# A nanobody against a NUMOD4 domain-containing protein

The surface this nanobody covers, on a NUMOD4 domain-containing protein from Microbacteriaceae, comprises an exposed strand near the N-terminus, the loop leading into it and a neighbouring helix. All structures and effects described here come from computation, and none has been confirmed by experiment.

Target: MERTMNTEVVPLEDGFHRVSTPASGVIGFVREHNGRYEVLRGRVRQATRSEGQYSTMNVALIALTHA

Starting nanobody: QVQLVESGGGSVQAGGSLRLSCAASGSISSLDAVGWFRQAPGKEREGVAALDIRFQFRYYANSVKGRFTVSLDNAKNTVYLQMNSLKPEDTALYYCAAGISESNGLLSPSSYDYWGQGTQVTVSA

The predicted pose of the binder on its target:
């Protein structure tokens, strides 16, 4: 399993967080809503695929970055 | 208990750079997150940059992404904030924070248990 080195997270509006790496650019988003964290894979917010919901930000980020 | 002391603040012209340091008196490696916050006069304290210690996720406010870099030197028990391409709107009192909570975002002050006294950064046009 590759480590999540250099993963960068930018909080946006409406509970969204843009997730990127220097190597790949934007890889997806994590949306916080009602205490849940949804993983949304895709380069732009309007064209993502949901890959599940998680109870914490860190677990959601791990799921997004290690999938 | 962890005590945090910031340093490296000062005055610079727009376009300049500063590096802030945050020395910790206790072990930072036992905490979940470290971060930098700022507060300008008349404004709410806002998150600037943060590091999840275990997974090394780095969080940045959209307004500083690409200009600021957060890092941690475990051997020196010190957190850094490298600030490049500074703008007058970056003028603020900058605080270092550390915490163990994962229930909030790392750029939220409520995620942090320990706070430093702040170091002033002033950017002139």
């Amino acid at each position: 399993m590759e480590r999540t080195m250099n993963t960068e997270v930018v909080p946006l509006e409406d509970g969204f967080h843009r997730v990127s790496t220097p190597a790949s650019g934007v890889i997806g988003f994590v949306r916080e809503h009602n205490g849940r964290y949804e993983v949304l894979r895709g380069r732009v917010r309007q064209a993502t695929r949901s890959e599940g919901q998680y109870s914490t930000m860190n677990v959601a980020l791990i799921a997004l970055t290690h999938a | 208990q962890v005590q945090l002391v910031e340093s490296g603040g000062g005055s610079v012209q727009a376009g300049g750079s500063l590096r802030l340091s945050c020395a910790a008196s206790g072990s930072i490696s036992s905490l979940d997150a470290v971060g930098w916050f700022r507060q300008a006069p008349g404004k709410e304290r806002e998150g600037v940059a943060a590091l999840d210690i275990r997974f090394q996720f780095r969080y940045y406010a959209n307004s500083v992404k690409g200009r600021f870099t957060v890092s941690l030197d475990n051997a020196k028990n010190t957190v850094y904030l490298q600030m490049n391409s500074l703008k007058p709107e970056d003028t603020a009192l900058y605080y270092c924070a550390a915490g163990i909570s994962e229930s909030n975002g790392l750029l939220s002050p409520s995620s942090y248990d320990y706070w430093g006294q702040g170091t002033q950064v002033t950017v002139s046009a």

Numbering runs sequentially along each chain, without an antibody numbering scheme. The binder's CDR2 pairs with the target's strand and lays Phe55 and Phe57 against the helix. In the binder's framework, Tyr60 continues the pairing at target Val9, Asn62 hydrogen-bonds to target Arg18, and Lys65 forms a salt bridge with target Glu8.

Each design is made from, and compared with, the best so far, called the reference. All substitutions are in the binder.

## Design 1: R58H + Y59H

R58H + Y59H is predicted to be severely damaging. In the reference, binder Arg58 makes backbone hydrogen bonds with target Thr7 and Val9, while binder Tyr59 rests against Val9. Histidine keeps the backbone groups but offers less reach and less nonpolar surface. No reliable binding geometry emerges, and either substitution could be responsible.

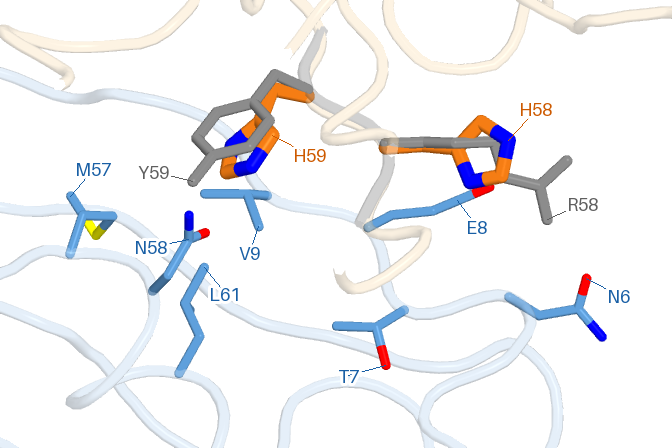
R58H + Y59H overlaid on the reference pose near target Thr7 and Val9, with old side chains gray, new ones orange and target residues blue. These views use one predicted model apiece and draw its polar contacts as dashes; the text follows the consensus of the predictions, so the two can differ.

## Design 2: D52L + F57M

With D52L + F57M, predicted affinity falls steeply. Binder Asp52 hydrogen-bonds to target Asn58, which a leucine side chain cannot do. Binder Phe57 lies between loop and helix, touching target Thr4, Thr7, Asn58, Leu61 and Ile62. Flexible methionine may fill this space less well than a flat ring, though the uncertain placement leaves that an inference.

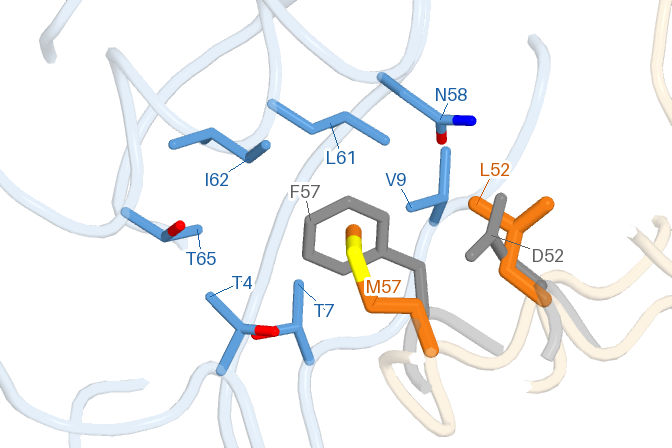
D52L + F57M superimposed on the reference pose, with target Thr7, Asn58, Leu61 and Ile62.

## Design 3: R58K + E102S

R58K + E102S is predicted to be harmless, with no gain to displace the reference. Binder Lys58, long and positive like arginine, preserves the backbone pairing with target Thr7 and Val9. In CDR3, Glu102 has no consistent partner, and its serine replacement only grazes target Asn58.

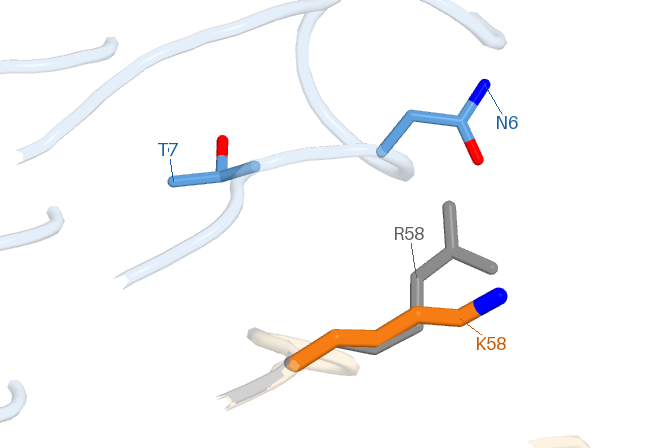
R58K beside target Asn6 and Thr7.

## Design 4: D52N + Q56R

D52N + Q56R leaves predicted affinity about level, so the reference stays. Binder Asn52 keeps the shape of aspartate but merely brushes target Asn58, suggesting that the original hydrogen bond is dispensable here. Binder Gln56 skims target Thr4, Met5 and Thr7, and arginine is similarly peripheral, just reaching Thr7.

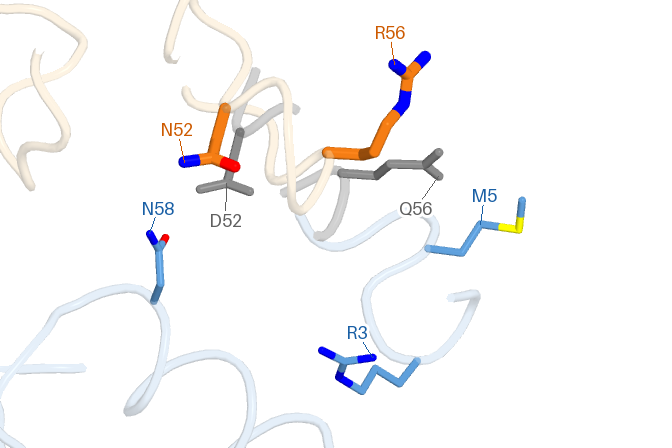
D52N + Q56R with target Arg3, Met5 and Asn58.

## Design 5: R58F + Y59Q

R58F + Y59Q is predicted to be very harmful, and the complex is no longer well defined. The binder segment that pairs with the target's strand loses its positive charge at 58 and the ring that covers target Val9 at 59. An aromatic group one position earlier apparently does not compensate.

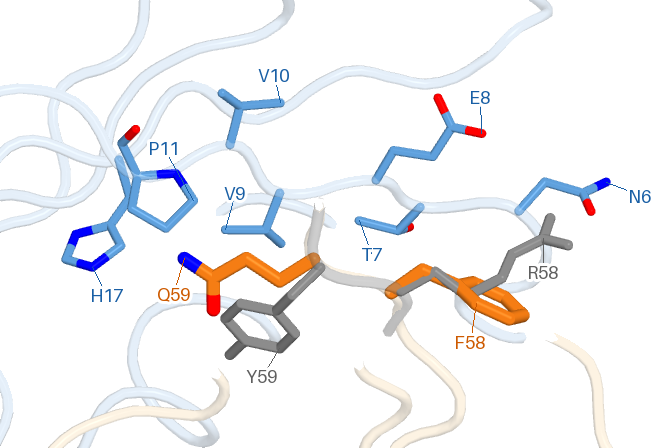
R58F + Y59Q laid over the reference pose along target Thr7, Glu8 and Val9.

## Design 6: D52E + Y59W

Predicted affinity drops sharply with D52E + Y59W, leaving no dependable model of the interface. Both substitutions keep their chemical class but add size. Glutamate lengthens the binder's acid facing target Asn58, and tryptophan may be too broad for the place tyrosine occupies against target Val9. This design cannot separate the two.

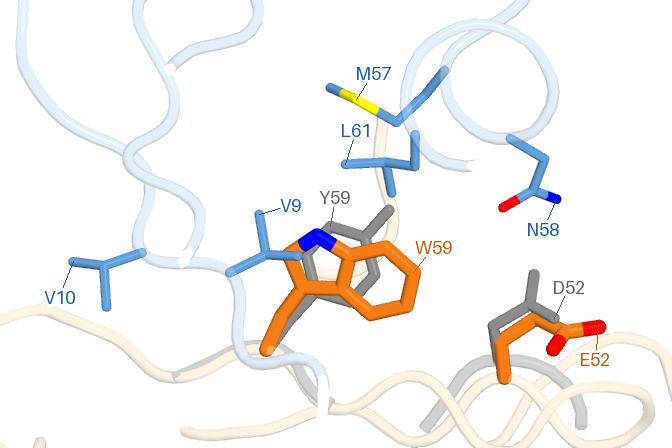
D52E + Y59W placed on the reference pose near target Val9, Met57 and Asn58.

## Design 7: R58S + L107A

R58S + L107A is predicted to do heavy damage, and the binder's position becomes uncertain. Alanine removes most of the CDR3 side chain that meets target Pro11. Serine could still make the backbone bonds of binder Arg58, but it favours an extended strand less and may support the pairing poorly.

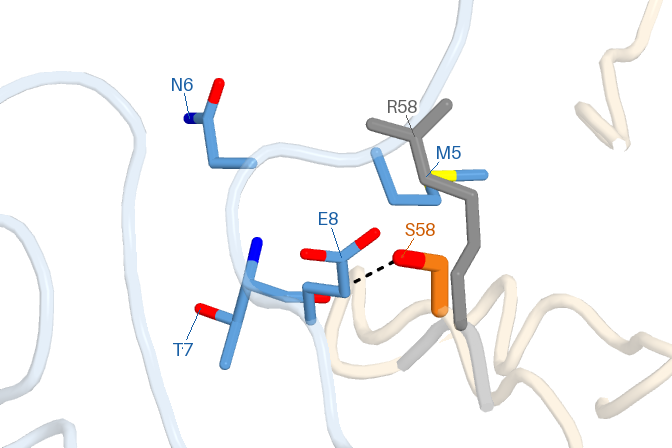
R58S near target Asn6, Thr7 and Glu8.

## Design 8: D52S + F57V

For D52S + F57V, the predicted loss of affinity is large, with no trustworthy docking arrangement. Serine may be too short to reach target Asn58. Valine remains hydrophobic but probably cannot span the gap between target Thr7 and Leu61 as binder Phe57 does.

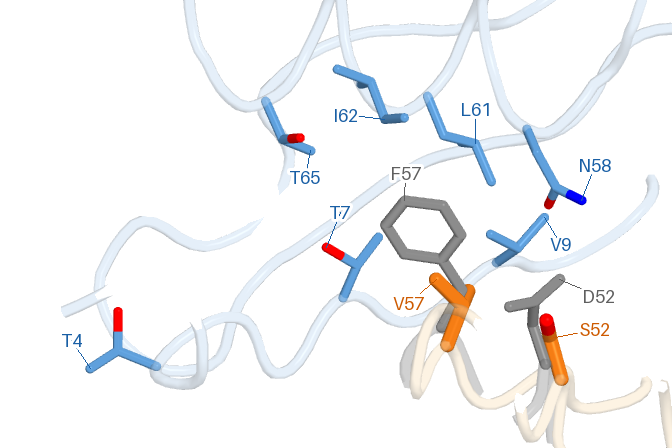
D52S + F57V among target Thr7, Asn58, Leu61 and Ile62.

## Design 9: F55Y + S101K

F55Y + S101K is predicted to be advantageous and becomes the reference. Binder Tyr55 retains phenylalanine's packing against target Asn58 and Ile62, although the backbone hydrogen bond to target Thr4 is not seen in this model. Neither serine nor lysine at binder position 101 holds a lasting contact. The contacts therefore do not explain the gain.

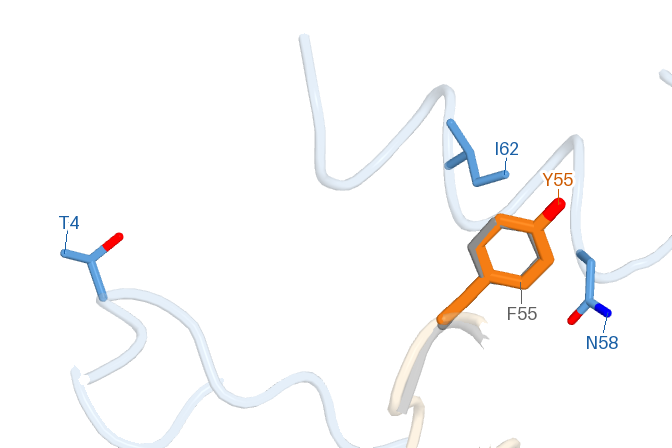
F55Y with target Thr4, Asn58 and Ile62.

## Design 10: Y55L + L107I

Y55L + L107I lowers predicted affinity greatly and leaves the binding mode unresolved. Leucine replaces the binder's flat ring on target Asn58 and Ile62, while isoleucine shifts the branch point of the side chain meeting target Pro11. Both are hydrophobic, so shape seems to matter at one site or both.

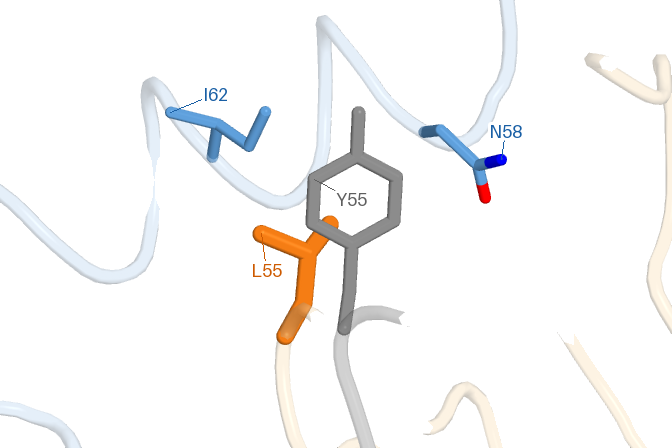
Y55L against target Asn58 and Ile62.

## Design 11: Y59L + N104L

Y59L + N104L is predicted to be strongly harmful. In the reference, binder Asn104 both touches and hydrogen-bonds to target Tyr37, and leucine cannot supply that bond. The other leucine removes the binder's ring from target Val9. Without a credible model of the complex, either loss remains a plausible cause.

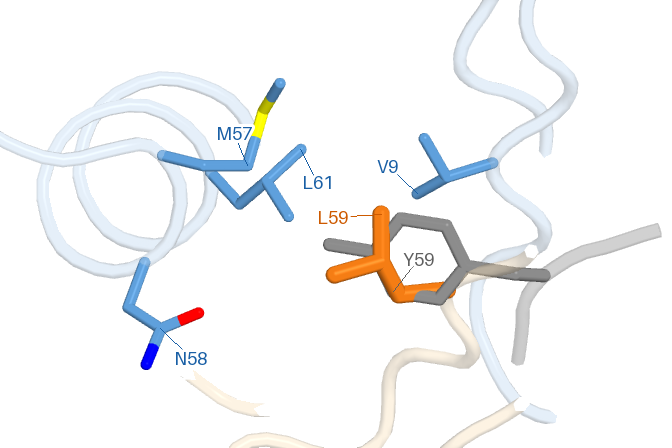
Y59L near target Val9, Met57 and Leu61.

## Design 12: D52E + R58K

Predicted affinity rises with D52E + R58K, and both are carried forward. Binder Glu52 keeps the hydrogen bond to target Asn58 and now also packs against it, plausibly through its extra methylene. Binder Lys58 maintains the strand pairing. Since glutamate is accommodated here, tryptophan becomes the likelier culprit in design 6.

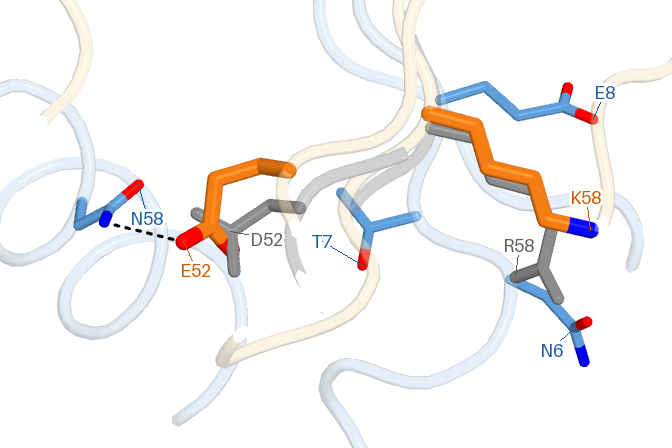
D52E + R58K with target Thr7, Glu8 and Asn58.

## Design 13: E52M + K58V

E52M + K58V is predicted to be highly damaging, yielding no convincing complex. Methionine has roughly glutamate's length but lacks the carboxylate that bonds to target Asn58. Valine suits strands well, so if binder position 58 contributes to the loss, length or charge probably matters beyond strand preference.

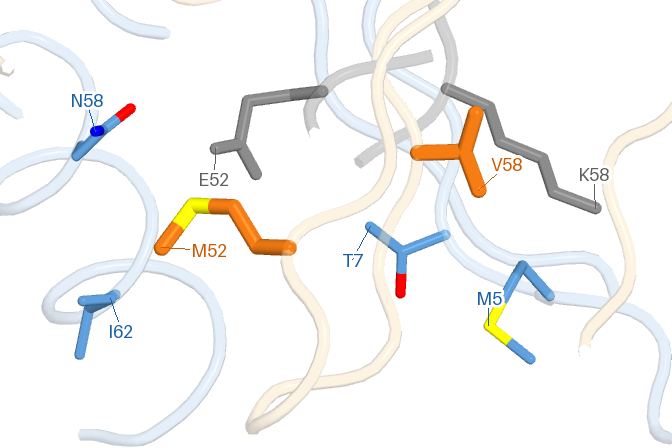
E52M + K58V near target Thr7, Asn58 and Ile62.

## Design 14: E52F + Y59L

With E52F + Y59L, predicted affinity plunges and the interface is again ill defined. A bulky nonpolar ring replaces the binder's hydrogen-bond partner for target Asn58, and the tyrosine on target Val9 is lost. Every replacement of binder Tyr59 so far accompanies a large loss, though always alongside another substitution.

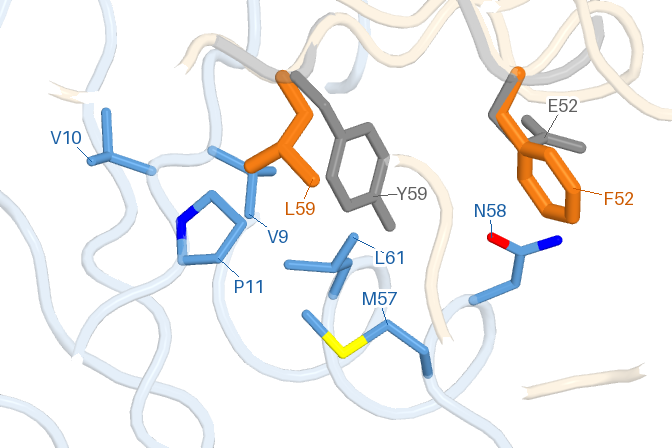
E52F + Y59L overlaid on the reference pose near target Val9, Asn58 and Leu61.

## Design 15: F57W + S103W

F57W + S103W is predicted to be very detrimental, with no settled placement of the binder. Binder Phe57 now sits among target Thr4, Thr7, Asn58 and Leu61, where an indole may not fit. Binder Ser103 has no regular target contact, but tryptophan there could disturb CDR3.

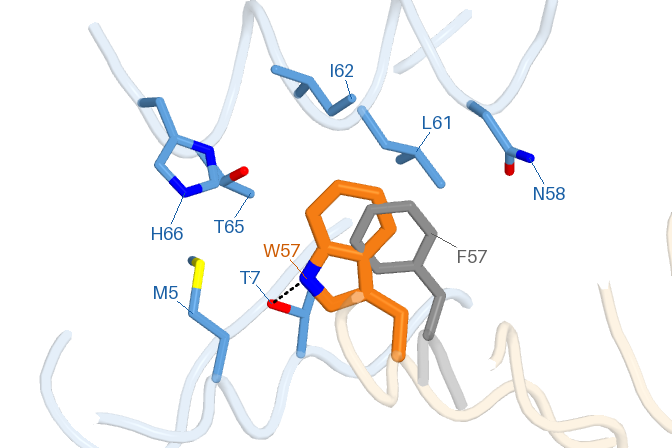
F57W among target Thr7, Asn58, Leu61 and Ile62.

## Design 16: F57Q + E102S

F57Q + E102S brings a large fall in predicted affinity and an unreliable model. Glutamine puts a polar amide where the binder's ring meets target Leu61. Binder Glu102 only grazes target Thr56, and E102S is predicted to be tolerated in design 3, so suspicion falls mainly on the loss of Phe57.

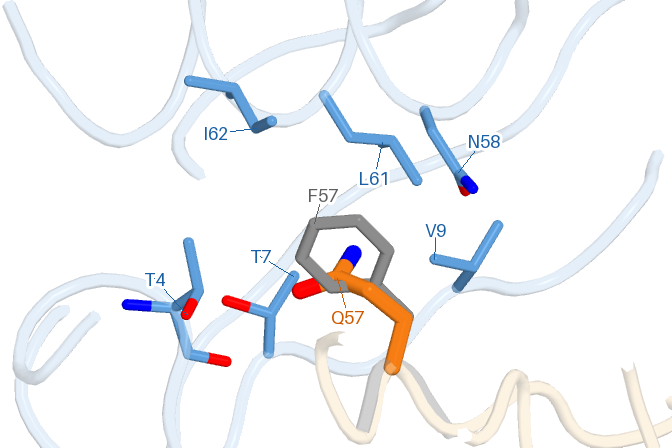
F57Q superimposed on the reference pose, with target Thr4, Thr7, Asn58 and Leu61.

## Design 17: K58R + G105A

K58R + G105A is predicted to be helpful and becomes the reference. The restored binder Arg58 pairs with target Thr7 and Val9 as lysine does, and position 105 has no persistent contact either way. Neighbouring binder Asn104, however, gains packing against target Thr56 and Met57 and a hydrogen bond to the Met57 backbone. Alanine may steady CDR3 by restricting its backbone, although its effect is not isolated.

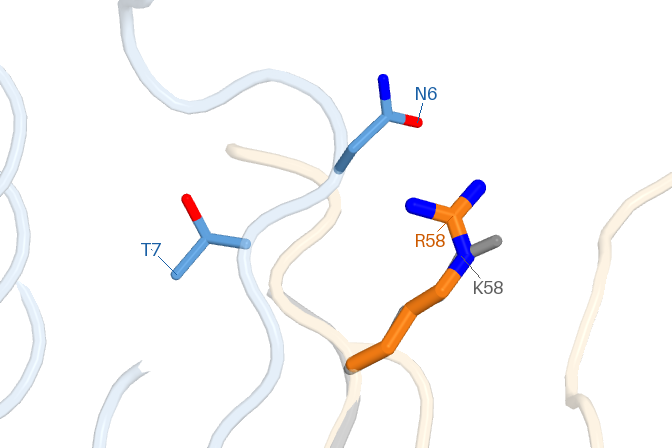
K58R beside target Asn6 and Thr7.

## Design 18: E52N + Y55F

E52N + Y55F is predicted to be tolerated, without improving on the reference. Binder Asn52 makes only glancing contact with target Asn58. Binder Phe55 keeps the packing on target Asn58 and Ile62 but lacks the backbone bond to target Thr4 that Tyr55 shows in this reference. Binder Phe57 trades contact with Asn58 for Ile62. Neither the acid at 52 nor the hydroxyl at 55 appears essential.

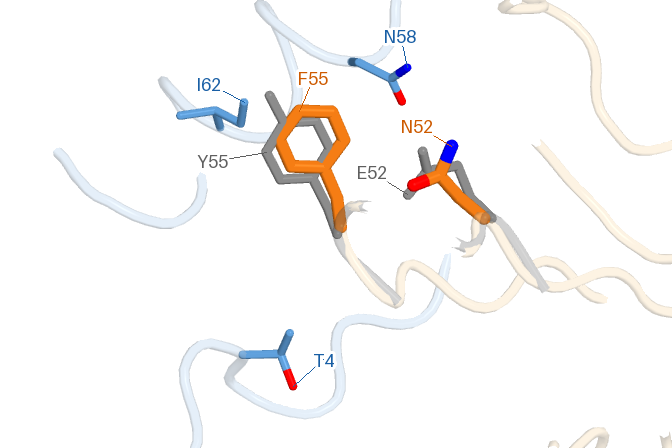
E52N + Y55F with target Thr4, Asn58 and Ile62.

## What the target asks of a binder

Design 17 is the best overall. It differs from the start by D52E + F55Y + S101K + G105A, with a confidently modelled interface and far higher predicted affinity.

Final nanobody: QVQLVESGGGSVQAGGSLRLSCAASGSISSLDAVGWFRQAPGKEREGVAALEIRYQFRYYANSVKGRFTVSLDNAKNTVYLQMNSLKPEDTALYYCAAGIKESNALLSPSSYDYWGQGTQVTVSA

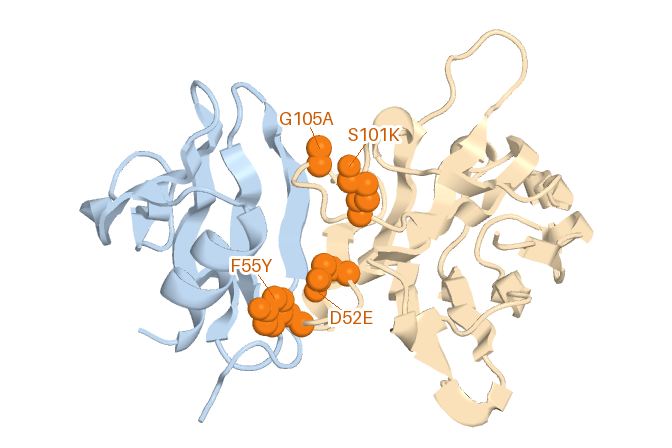
The final complex, with the target pale blue, the binder pale orange and side chains that differ from the start as orange spheres.

Along the target's strand, the predictions favor backbone pairing through binder residues 58 and 60, with arginine or lysine at 58 and tyrosine at 59 against target Val9. Binder Leu107 covers target Pro11. The framework contacts of binder Tyr60, Asn62 and Lys65 persist, although their importance is untested.

Against the helix, they favor phenylalanine at binder position 57, tyrosine or phenylalanine at 55, and glutamate, aspartate or asparagine at 52, facing target Asn58. In the best design, binder Glu102 also hydrogen-bonds to that asparagine, while binder Asn104, next to Ala105, links target Tyr37, Thr56 and Met57.

The predictions argue against replacing binder Phe57 or Tyr59, even with tryptophan, against nonpolar residues or serine at 52, and against giving up the long basic side chain at 58. Designs that alter Leu107 or Asn104, or remove the ring at 55, also fare badly. Because every substitution comes with a partner, these preferences are inferred from patterns across designs.